The binder covers an acidic helix and its flanking loops on an acyl carrier protein from Actinomycetes. Glutamates line this helix alongside a few leucines and alanines, and a nearby loop adds a proline and a valine.

Target sequence: MTEAEVRERVSALVLDAAPVKTPAADGSLDLGGDLGYDSLGREELAALLEDEFAGLRIPDGVFVPRTLGEVEALVLGLLEASA

Starting design, a 76-residue minibinder: SPPMTEEEKREYVREALSQFSEEELEEFRERAKRLFDYRIRMAERAGEPPEMTDEEIISLLVEIPDRYRKILANRQ

In silico complex, binder last:
């Protein structure tokens, strides 16, 4: 799976699960302030991401991404580390 | 203002769910299962028993209806 494919799938999932809907992906979108995620929503997002990507494991207490772009970077970094 | 008792949490959840349509109840069940399964997975990874206590279960269930209503309110 390419980096571009990972970013596209992460963006789609984060925007689809977000309490606040936006018309277009933007890496600067703030998960809390723009998309409406709170701590329970972030937990649900982590669960969804692990289900979406085979082999992805998001360590407890690791970096809590602030923006959509940071979620993409986190997932990419974790997938690369597990390869 | 003391925190809700376990009985008060159960009543809150029952009342909140009584207002859901069948479709909304199905989504609630799906969301609840996802979070339970994830928390059990995290417990297992931490070397803890892969289970939730009754108190943990009801405390999580209290949070889901409020979140779901916020999501519905923002689907405009």
């Amino acid at each position: 799976m390419t980096e571009a494919e990972v970013r596209e799938r992460v963006s789609a999932l984060v925007l689809d699960a977000a309490p606040v809907k936006t018309p277009a992906a933007d890496g600067s979108l703030d998960l809390g302030g723009d998309l409406g995620y709170d701590s329970l929503g972030r937990e649900e997002l982590a669960a969804l991401l692990e289900d979406e990507f085979a082999g992805l494991r998001i360590p407890d207490g690791v970096f809590v991404p602030r923006t959509l772009g940071e979620v993409e970077a986190l997932v990419l970094g974790l997938l690369e580390a597990s390869a | 203002s003391p925190p809700m008792t376990e009985e008060e949490k159960r009543e809150y959840v029952r009342e909140a769910l009584s207002q859901f349509s069948e479709e909304e109840l199905e989504e609630f069940r799906e969301r609840a299962k996802r979070l339970f399964d994830y928390r059990i997975r995290m417990a297992e990874r931490a070397g803890e028993p892969p289970e939730m206590t009754d108190e943990e279960i009801i405390s999580l269930l209290v949070e889901i209806p409020d979140r779901y209503r916020k999501i519905l309110a923002n689907r405009q």

Every structure and every effect on binding described here comes from computational prediction, and none has been measured.

The binder's second helix lies along the target's helix, pairing arginines with target E43, E44, E50 and D51. Its third helix reaches target D38, L40 and the loop holding P19 and V20. Each step mutates the working design, meaning the best one so far.

The first step is L60W, at a third-helix leucine that rests against target L40. Predicted affinity decreases. The tryptophan gives up L40 and only grazes target E43, so its large ring probably cannot settle where the leucine sits.

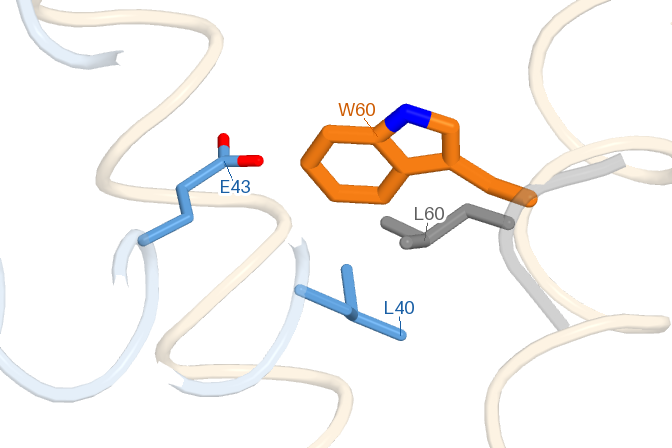
L60W beside target L40 and E43, with the old side chain in gray, the new one in orange and target residues in blue. The close-ups each come from a single predicted structure, whose polar contacts are dashed; the text counts only contacts that most of the models share.

L35E+R41I changes two second-helix residues: L35 nestles among target L40, E43 and E44, and R41 forms salt bridges to E50 and D51. The variant is predicted to bind far more weakly, and it has no reliable placement on the target. Adding an acid and removing a base plausibly both hurt against this acidic helix, though their effects cannot be separated.

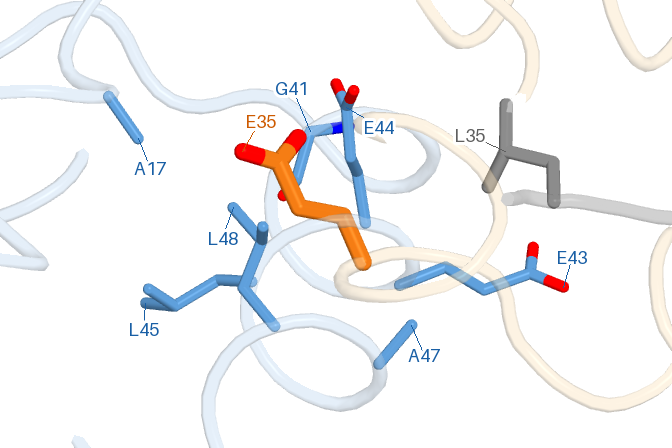
L35E, overlaid on the earlier pose, among target E43, E44, A47 and L48.

In R45F+E63Y, the arginine being replaced pairs with target E50 and lies against the like-charged R57, while the glutamate only brushes target L40. Predicted affinity falls sharply, leaving the binding geometry uncertain. Any relief from repulsion by R57 may be outweighed by the lost salt bridge, or the tyrosine may fit poorly.

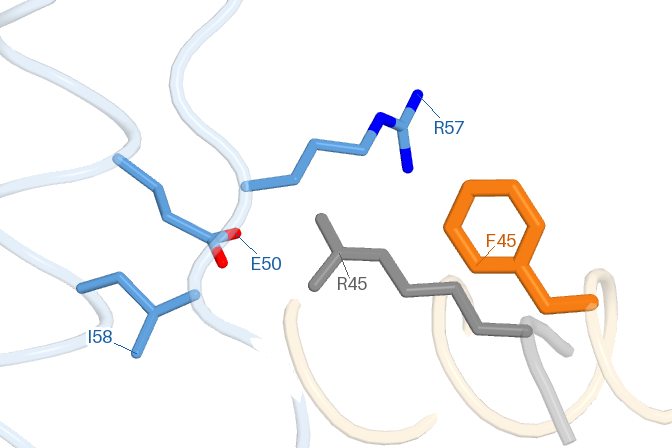
R45F, overlaid on the earlier pose, with target E50, R57 and I58.

R41Q+E63H revisits the arginine that bridges to target E50 and D51, along with the third-helix glutamate near target L40. The result is a large decrease in predicted affinity, with no dependable complex. Glutamine can hydrogen-bond but carries no charge, which suggests that polarity alone is insufficient at position 41, although the histidine could also be responsible.

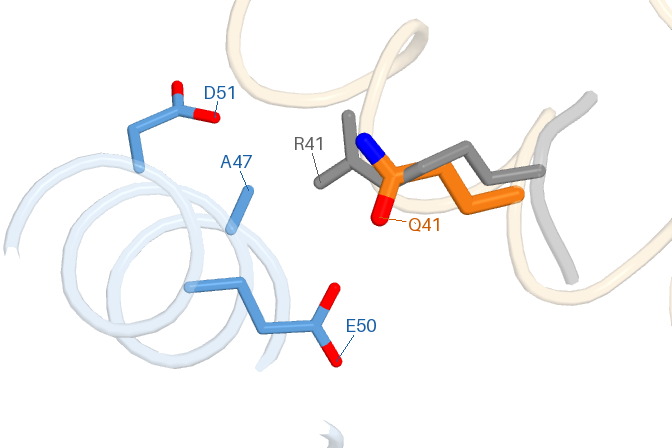
R41Q, overlaid on the earlier pose, facing target A47, E50 and D51.

R14E+Y68L alters a residue in the first helix and one in the third, neither in steady contact with the target. Predicted affinity increases, and this becomes the working design. The new residues make no steady contact either, and binder R31 stops packing against target E44. The contacts do not explain the gain.

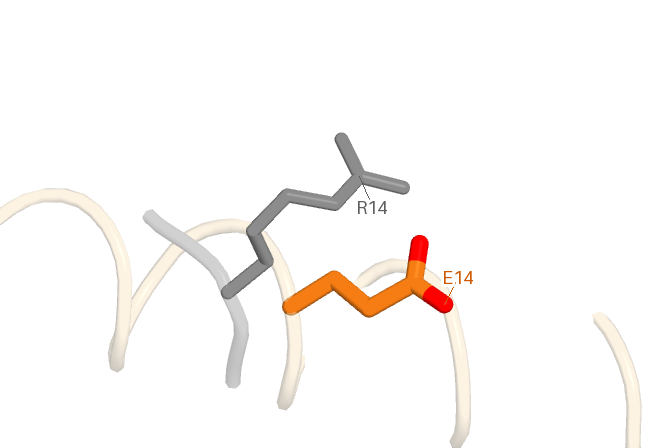
R14E, with no target residue close enough to be drawn.

Next, L35I+L60I swaps two leucines for their isomer. L35 touches target L40, E43 and E44, while L60 now only skims L40. This pair is predicted to bind more weakly. I60 remains marginal, and I35 keeps L40 but loses both glutamates, although binder R31 regains its packing on E44. Isoleucine branches closer to the backbone, a shape that may fill the space at position 35 less well.

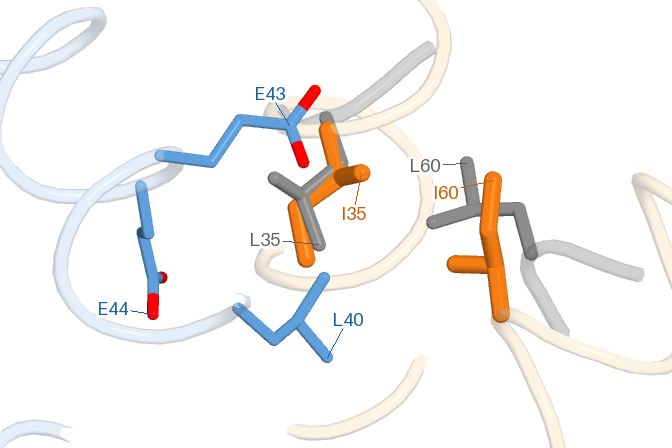
L35I+L60I with target L40, E43 and E44.

R67Y replaces a third-helix arginine that forms a salt bridge with target D38 and leans on L40. The variant is predicted to bind more tightly, and the mutation is carried forward. The tyrosine lies against target P19, D38, L40 and G41. Binder K70 now meets P19 and hydrogen-bonds to the backbone of target G36, and binder R31 again packs against E44. A broad ring seated on these loops appears to be worth more than the charge pair.

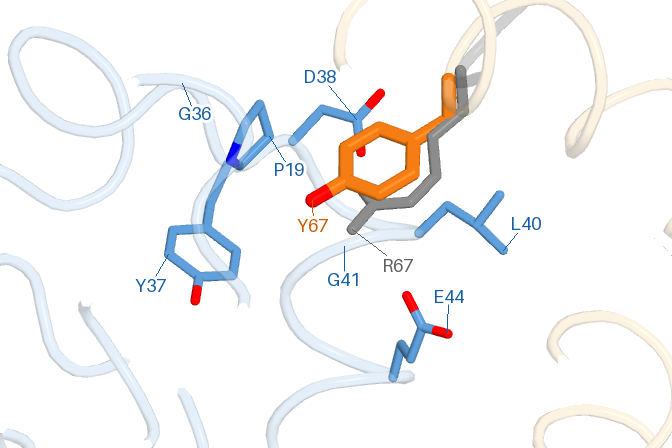
R67Y among target P19, G36, D38, L40 and G41.

M42F+N74M acts on both contacting helices. M42 touches target D60, while N74 sits against target P19 and V20 and hydrogen-bonds to the P19 backbone. Predicted affinity drops steeply, and the binder cannot be placed with confidence. Methionine's side chain cannot donate that hydrogen bond, and a rigid phenyl ring may sit badly beside an aspartate; either could account for the loss.

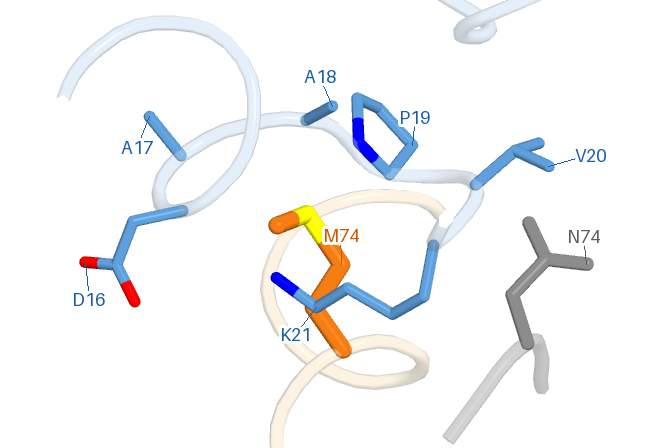
N74M, overlaid on the earlier pose, by the target stretch from D16 to K21.

L35N changes only the leucine lodged among target L40, E43 and E44. Much weaker binding is predicted, with no well-defined pose. Asparagine is close to leucine in size but polar, so the position probably needs a nonpolar group to cover L40 and the carbon stems of the glutamates. That reading also fits the milder loss with the isoleucine variant and the severe one with the glutamate variant.

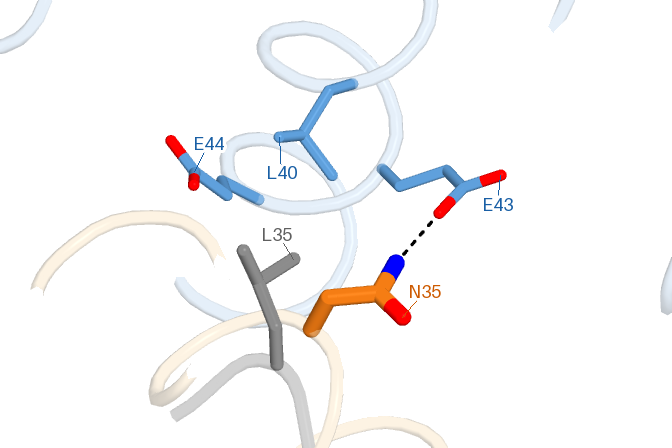
L35N with target L40, E43 and E44.

Y38M+R41V replaces a tyrosine lying over target E43, A46 and A47 and the arginine paired with target E50. Predicted affinity decreases greatly, and no trustworthy contacts emerge. Every variant lacking R41 has fared badly, which points to its charge, but each carries a second mutation, here the removal of a ring from the middle of the interface.

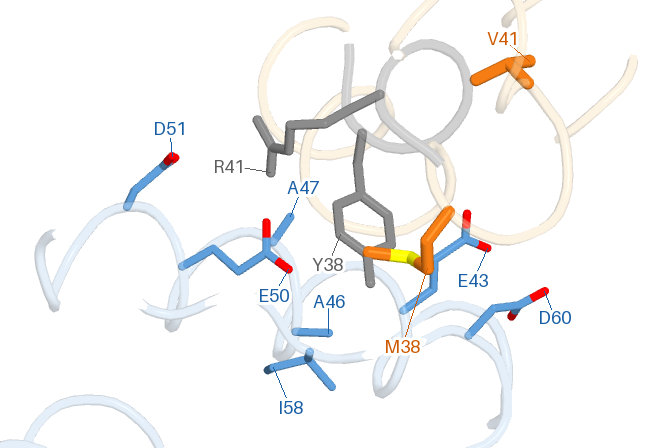
Y38M+R41V, overlaid on the earlier pose, along target E43, A46, A47, E50 and D51.

Near the binder's C-terminus, I71V+N74F changes two residues that touch target P19, with N74 also reaching V20 and bonding to the P19 backbone. The outcome is a decrease in predicted affinity. V71 still meets P19, and F74 meets both P19 and V20, but the hydrogen bond is gone. Its loss is a likely cause, though the smaller valine may contribute.

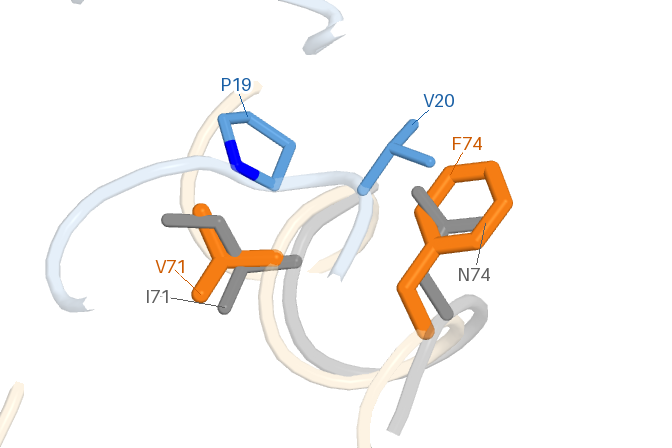
I71V+N74F next to target P19 and V20.

Y38F+M42Q takes the hydroxyl off the ring covering target E43, A46 and A47, and exchanges the methionine that touches target D60. Predicted affinity rises, so both mutations join the working design. F38 keeps the ring's contacts and also reaches target E50, while Q42 hydrogen-bonds to the backbone of target I58. An amide plausibly suits this stretch of loop backbone, but neither mutation can be credited alone.

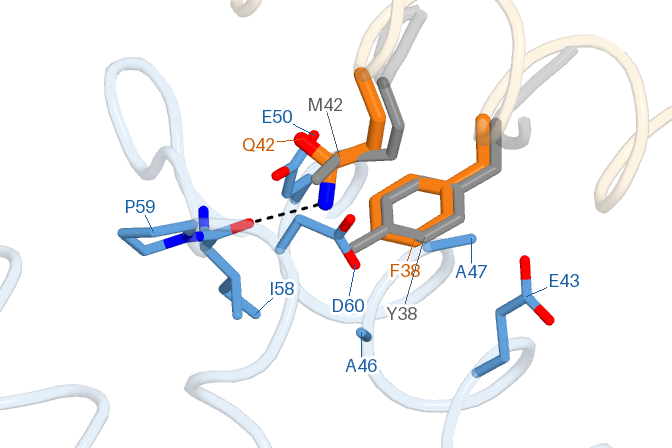
Y38F+M42Q with target E43, A46, A47, E50, I58 and D60.

R39I+N74F involves an arginine that both packs and pairs with target E43, and the asparagine, which now simply rests on target P19. This variant is predicted to bind much more weakly and has no settled position. Because the earlier variant containing N74F suffers less, the lost E43 salt bridge is the likelier cause, although the two backgrounds differ.

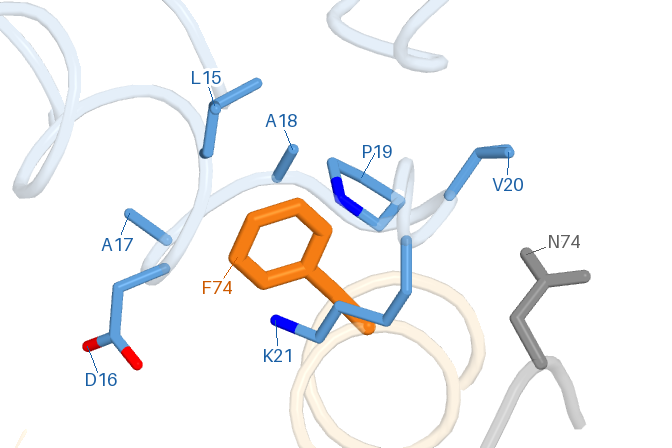
N74F, overlaid on the earlier pose, near the target stretch from L15 to K21.

I64V+Y67F trims two third-helix side chains: I64 touches target L40, and Y67 spans P19, D38, L40 and G41. A large drop in predicted affinity follows. V64 hardly reaches L40, and F67 retains only L40 and G41. Binder E63 also loses its packing against L40, as does binder R34 against target E44. Only a methyl group and a hydroxyl are removed, suggesting that this patch depends on a close fit.

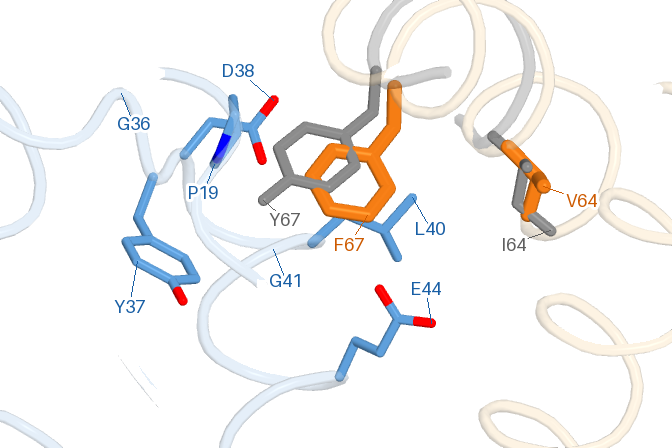
I64V+Y67F with target P19, D38, L40, G41 and E44.

With F38V+E63D, the residues exchanged are the ring over target E43, A46, A47 and E50 and the glutamate that now lies against target L40. Predicted affinity is far lower, and the arrangement of the complex is unresolved. Valine is probably too small to cover the flat patch formed by the alanines, and aspartate may fall short of L40.

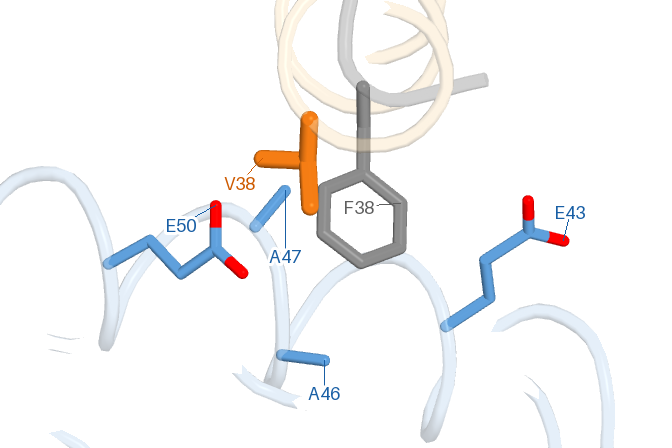
F38V, overlaid on the earlier pose, above target E43, A46, A47 and E50.

F38R+R39L replaces the same ring and its neighbour, the arginine paired with target E43. The binder is predicted to bind far more weakly, again without a reliable pose. Net charge is unchanged, so the placement of charged and nonpolar groups seems to matter, beyond any general attraction to an acidic surface.

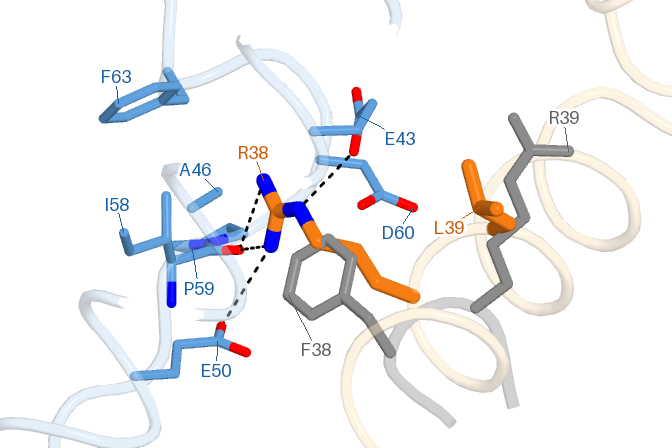
F38R+R39L with target E43, A46, E50, I58 and D60.

The best design overall is R14E+Y38F+M42Q+R67Y+Y68L, which is predicted to bind far more tightly than the start and has a confidently modelled interface.

Final sequence: SPPMTEEEKREYVEEALSQFSEEELEEFRERAKRLFDFRIRQAERAGEPPEMTDEEIISLLVEIPDYLRKILANRQ

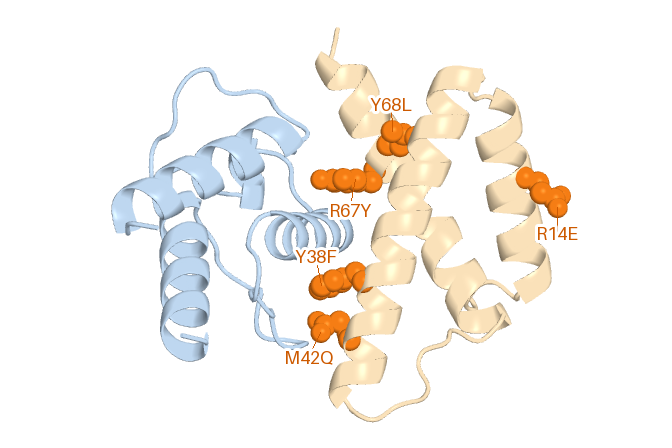
The whole final complex, with the target in pale blue, the binder in pale orange and side chains that differ from the start as orange spheres.

Along the target's helix, the predictions favor a nonpolar centre bordered by positive charge. The centre is a leucine at binder position 35, against target L40, E43 and E44, and an aromatic ring at 38, over A46 and A47. Around it, binder R31 and R34 pair with target E44, R39 with E43, and R41 and R45 with E50.

At the loops, they favor a tyrosine at 67 against target P19 and D38, with binder E63 and I64 covering nearby L40 and binder I71 and N74 resting on P19. Binder Q42 and K70 supply hydrogen bonds to the target backbone at I58 and G36. Binder E14 and L68 are favored as a pair for reasons the interface does not show.

The predictions argue against polar residues at 35, uncharged replacements for the arginines at 39, 41 and 45, loss of the ring at 38, tryptophan at 60, large nonpolar residues at 74, and trimmed side chains around target L40. Only L35N, L60W and R67Y are tested singly, so the other preferences are less certain.